Biochemist: The target is a HAD family hydrolase from Lachnospiraceae.

Target sequence: MNYKAVIFDMDGTVLNTIEDLTDSVNYIMRKFDLPEKTLDKVKHSVGSGAAVLMERILPEGMDKERFNEILEAYKAYYFDHCNIKTGPYKHIPELLAELKKRGYKMAIVSNKSMGAVKELRDLYFKDYVDVAIGVAEGLERKPAPDECLEAIKQLGVSKEECIYVGDSEIDHLTAVNTGLKCISCLWGFRTKEELLKVGAGDNYFVNDPLEILEILK

Starting minibinder: NEYKELLDLAYDFSKEIKAKVEELEEKYDAYLIPRGAEADEDGSISLLVALADKNGKVFNISVYSRVEDTEEAEEAFEKFMEKLEELEEELEEQ

Here is the predicted structure of the unmutated complex.
Amino acid sequence: MNYKAVIFDMDGTVLNTIEDLTDSVNYIMRKFDLPEKTLDKVKHSVGSGAAVLMERILPEGMDKERFNEILEAYKAYYFDHCNIKTGPYKHIPELLAELKKRGYKMAIVSNKSMGAVKELRDLYFKDYVDVAIGVAEGLERKPAPDECLEAIKQLGVSKEECIYVGDSEIDHLTAVNTGLKCISCLWGFRTKEELLKVGAGDNYFVNDPLEILEILK
Amino acid sequence: NEYKELLDLAYDFSKEIKAKVEELEEKYDAYLIPRGAEADEDGSISLLVALADKNGKVFNISVYSRVEDTEEAEEAFEKFMEKLEELEEELEEQ
């Protein structure tokens, strides 16, 4: 087993974004006189863009005009407040530094826009992560393999030399569709029990980023 | 103003997409992955369905289009729904 590259998901894997997401959701809930949501509810609602997040958070049957007003208010607020508590998970910087020292190539693939993924990579991971792929014309979103295959191409490695690291069911399915072995992280947005329910039982499971180094030995 | 109209269409598209995907999920015992429509201020609309069958095979259908008006947005939606019908045919053959 000779891995030369590691492909990471962003939110819930290398970046802890849930507090800023939850704060923004709840600011909007208060602004529109709606019930606040728990961090856990928001955790299970994110991952597919702002419109889907709002659909899952807001009361069913909300009229179009009010829904879109709230959606736009959320998007504007989060844009200005998305980087207050956001940062790498504990031990992620140490993991990435060690992987680089060992000569691993690294990429991030995300369902955020291409521009946003590259900007966040530049802000937090510029010294370690060579390739950042997000939503772009001509690339199908995860769980399709398109973003991973583009990352593998840009890294200049074979698919068999790559391992995927993510925290959600989308990550598991992406790894399956790409033909990659998957490391499922338990510090992110899903529990082990939830991942087992979606068929992730053959994945590696880790509770701390530094455990990934033992897998890659 | 045109962006507000695009948002309104995206809401309507999302409701139709959700209804169709829920139908497919129930009929074929498929695993639902987030789907819907989203509009952006740059005049783009993205339409996405991702669905996994019970064997873990993923069906991913998307249309991403920069549109100049609501007619082009409706055309993007029609193209997306055609792809979704093709996905249904593929599910039927399994």

Structural biologist: All structures and effects here come from comparing computed models, not from measurements.

Biochemist: What does E41L + L48Y do to the binder?

Structural biologist: Predicted binding is essentially unchanged, so the start remains the reference. E41L removes a negative loop charge near target E72. On strand 2, Y48 rests against target R141, which leucine only grazed, and hydrogen-bonds to the target's S48 backbone. These contacts bring no net benefit.

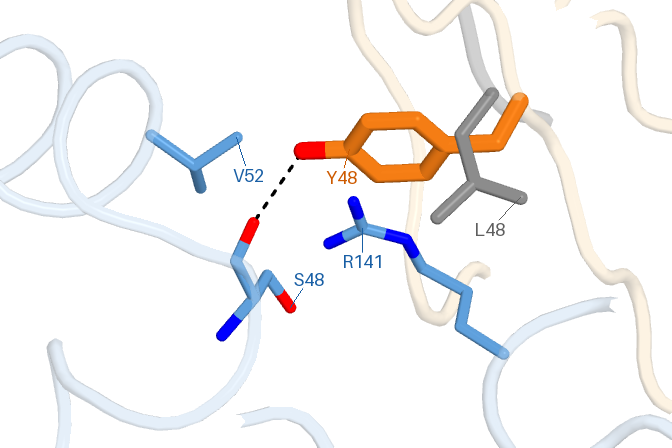
L48Y, with the old side chain gray, the new one orange, and target S48, V52 and R141 blue. Only one of the repeated predictions is pictured each time, with dashes for its possible hydrogen bonds; some don't hold up in repeat predictions, and the text doesn't count them.

Biochemist: And L48F alone?

Structural biologist: It is predicted to improve binding and becomes the reference. The ring lies against target V52 and R141, probably filling space that leucine leaves open. Tyrosine makes no such contact with V52.

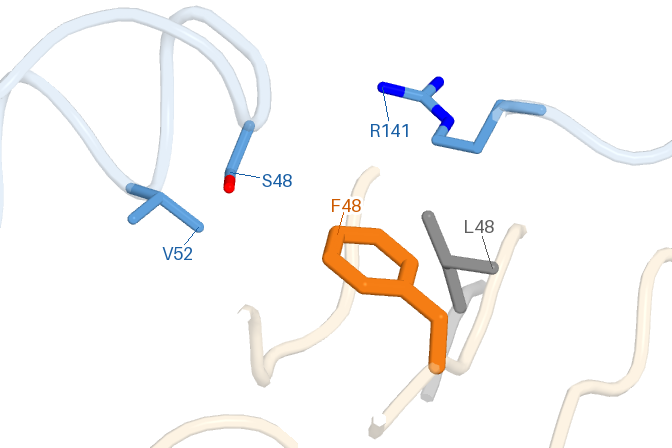
L48F beside target S48, V52 and R141.

Biochemist: What about Y11W + V58W + N60W?

Structural biologist: This mutant is predicted to impair binding. On helix 1, W11 stays against target K64 and F67 but loses tyrosine's hydrogen bond to the target's M62 backbone. On strand 3, W58 reaches target V198, and W60 presses on target P143, A144 and N177. Two neighboring tryptophans may be too bulky, though no change is isolated.

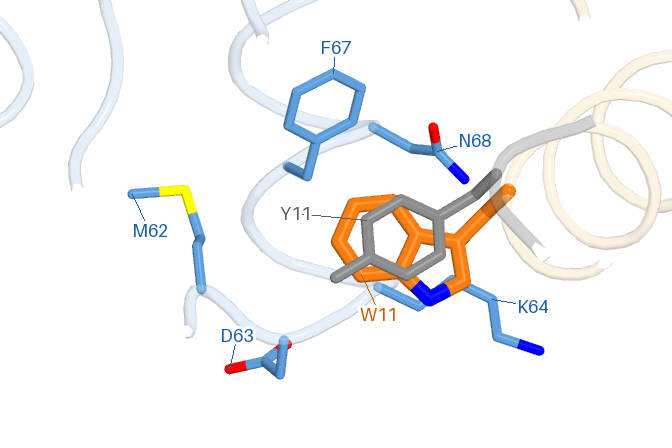
Y11W near target M62, K64 and F67.

Biochemist: How does Y11V + F48E fare?

Structural biologist: It is predicted to impair binding severely. The binder can no longer be placed reliably, so there are no new contacts to interpret. Losing two aromatic rings, one against target K64 and F67 and one against target V52 and R141, is a plausible cause.

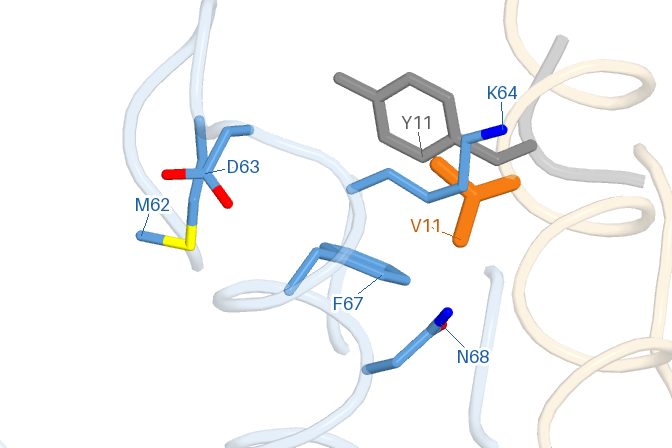
Y11V with target M62, K64 and F67.

Biochemist: And E38P + V58Q?

Structural biologist: The pair is predicted to impair binding. Proline on strand 1 replaces a salt bridge to target R141 with simple contact, while Q58 keeps target L173 but loses V176. Binder F48 also leaves target V52. Either change could be responsible.

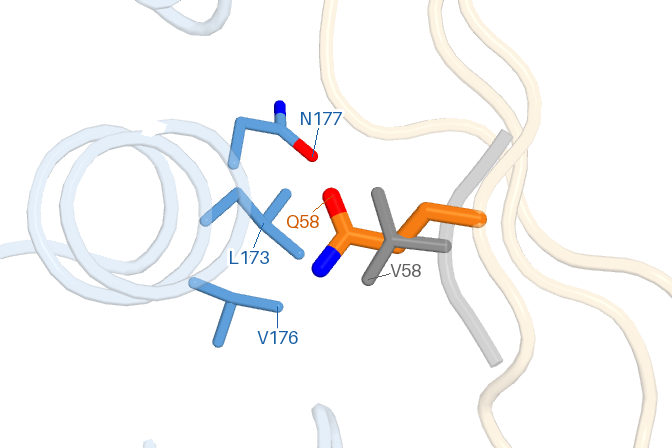
V58Q beside target L173, V176 and N177.

Biochemist: What comes of Y11W + P34E + Y64L?

Structural biologist: Together they are predicted to improve binding, and all three join the reference. On strand 1, P34 lay against target P143 and I170, whereas E34 hydrogen-bonds to target S48 and pairs with R141's positive charge. On strand 3, L64 lines target V135, A136 and E137, giving up a backbone hydrogen bond to E140. W11 still covers target K64 and F67. The new polar contacts are an attractive explanation, but the credit cannot be divided.

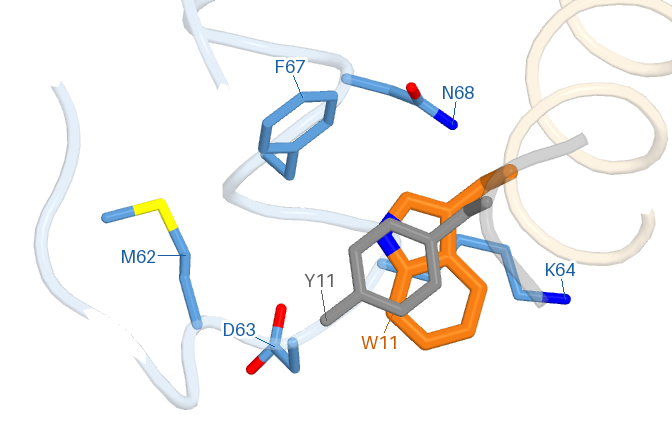
Y11W alongside target M62, K64 and F67.

Biochemist: What about Y3M + I61M?

Structural biologist: This is predicted to impair binding sharply. On helix 1, Y3 touches target E72 and hydrogen-bonds to K75, and methionine does neither. On strand 3, I61 only brushes target E140, and M61 has no lasting contact. The lost tyrosine seems the likelier cause, although M61 might disturb the fold.

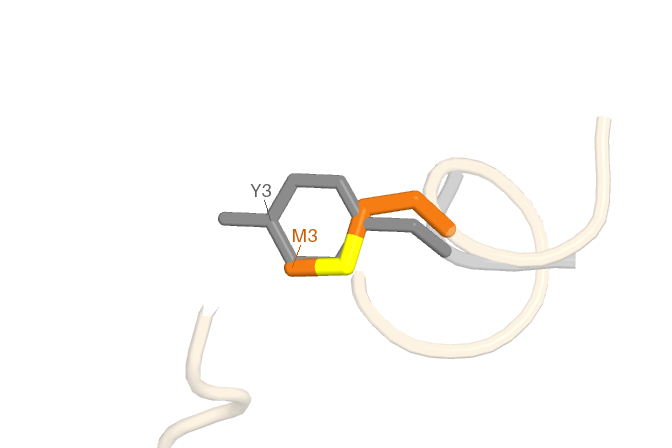
Y3M, with the old binder overlaid on the new pose and no target residue close enough to draw.

Biochemist: And L32P?

Structural biologist: Modelled binding stays level, and the reference stands. Neither residue at this strand 1 position steadily touches the target.

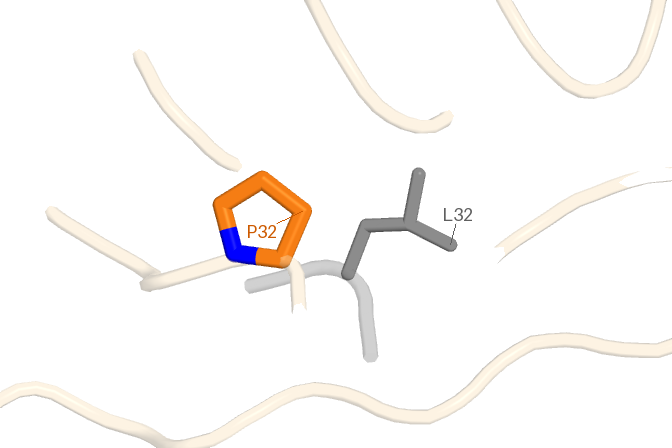
L32P, with no target residue near enough to show.

Biochemist: How about Y3S + D12W + F48W?

Structural biologist: These are predicted to impair binding greatly. Serine loses tyrosine's contacts with target E72 and K75. On helix 1, W12 touches target K64 without aspartate's salt bridge, though binder D8 forms one instead. W48 keeps target S48 and R141 but misses V52. Any of these losses could contribute.

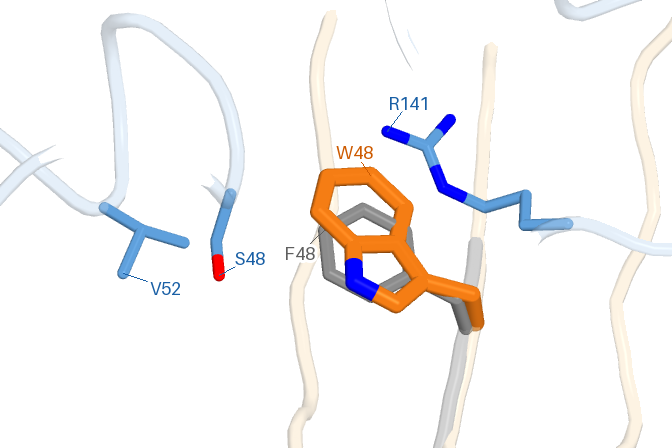
F48W beside target S48, V52 and R141.

Biochemist: What does R35K do?

Structural biologist: It makes little difference to predicted binding and is not kept. Both positive side chains form a salt bridge from strand 1 to target E55, so the charge appears sufficient.

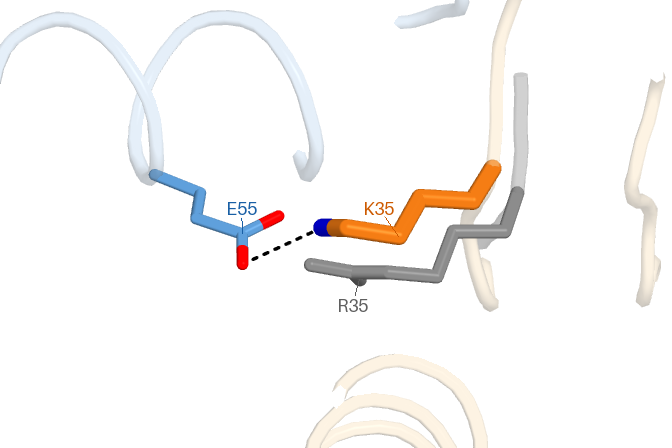
R35K with target E55.

Biochemist: And D42E?

Structural biologist: Predicted binding holds steady, so the reference stays. The loop residue grows longer with the same charge, and neither version engages the target consistently.

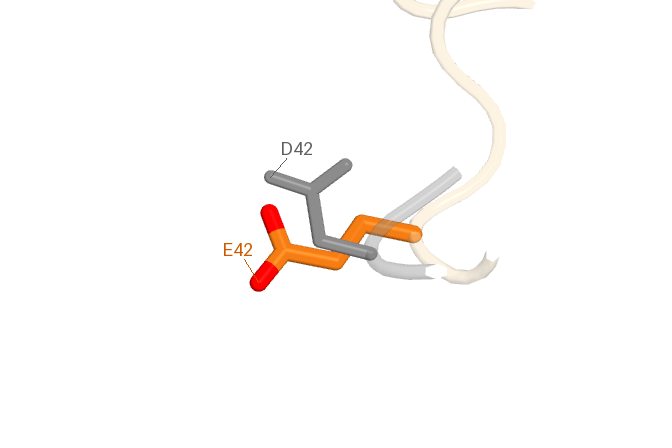
D42E, with no target residue within drawing range.

Biochemist: What happens with R35K + L64V?

Structural biologist: The mutant is predicted to bind about as well as the reference and is set aside. K35 preserves the bridge to target E55, and valine touches target V135, A136 and E137 as leucine does. A smaller aliphatic group seems adequate there.

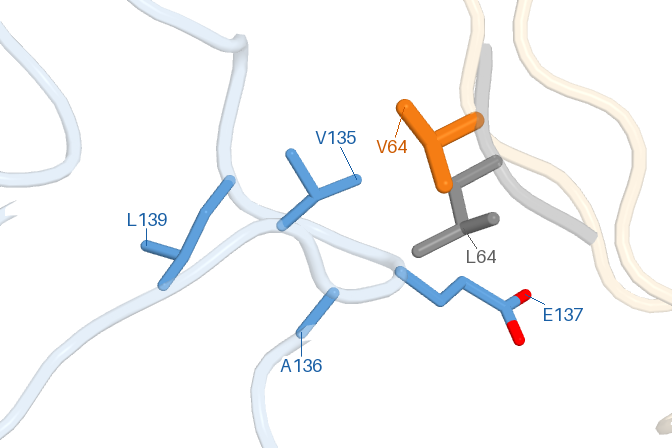
L64V near target V135, A136, E137 and L139.

Biochemist: And L7F + A50F?

Structural biologist: They are predicted to impair binding by a wide margin. On helix 1, F7 merely grazes target N68, losing a backbone hydrogen bond. On strand 2, F50 meets target I170, whereas alanine met P143. Binder Y3 also loses its bond to target K75, and binder F48 leaves target R141, suggesting that the added bulk displaces the interface.

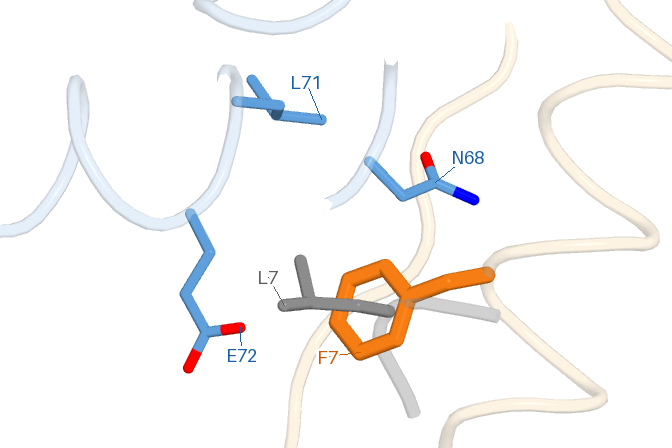
L7F beside target N68, L71 and E72.

Biochemist: What about D42E + A52L?

Structural biologist: This pair is predicted to improve binding, and both enter the reference. On strand 2, alanine had no stable contact, while leucine reaches the hydrophobic target residues L173 and V198. E42 still has no steady partner, and D42E alone was neutral, so A52L probably supplies the gain.

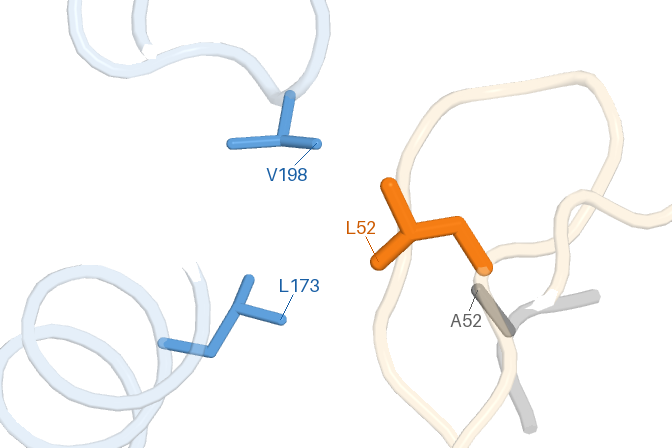
A52L with target L173 and V198.

Biochemist: And L7V?

Structural biologist: No real shift in binding is predicted, so leucine stays. Valine rests against target N68, which may offset losing the backbone hydrogen bond there and the contact with target E72.

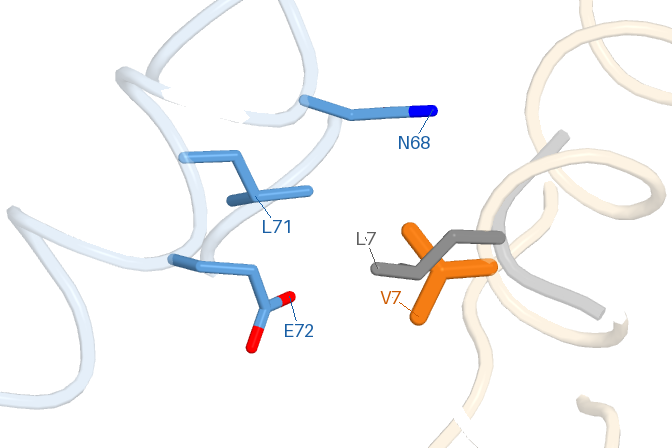
L7V near target N68, L71 and E72.

Biochemist: Which design is best overall?

Structural biologist: The one carrying Y11W + P34E + D42E + L48F + A52L + Y64L. It is predicted to bind far better than the start, with a confidently modelled interface.

Its sequence: NEYKELLDLAWDFSKEIKAKVEELEEKYDAYLIERGAEADEEGSISLFVALLDKNGKVFNISVLSRVEDTEEAEEAFEKFMEKLEELEEELEEQ

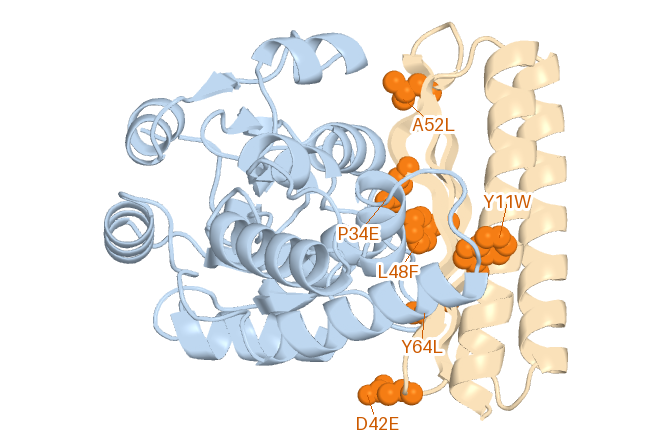
The final complex, with the target pale blue, the binder pale orange, and side chains that differ from the start as orange spheres.

Biochemist: So what does this target want from a binder?

Structural biologist: On the binder's helix, the predictions favor tyrosine at 3 for target E72 and K75, a modest aliphatic residue at 7 beside target N68, and an aromatic ring at 11 against target K64 and F67.

On the strands, they favor phenylalanine at 48 against target V52 and R141, and leucine at 52 against target L173 and V198. Those two have the clearest support. Glutamate at 34, facing target S48 and R141, and leucine at 64 are favored as part of a combination. Valine also serves at 64, and either arginine or lysine at 35 pairs with target E55.

They disfavor mutants that remove the rings at binder positions 3, 11 or 48, add large aromatics at 7 and 50 or at 58 and 60, or combine proline at 38 with glutamine at 58. Those warnings all come from combined changes, so the blame for any single position remains uncertain.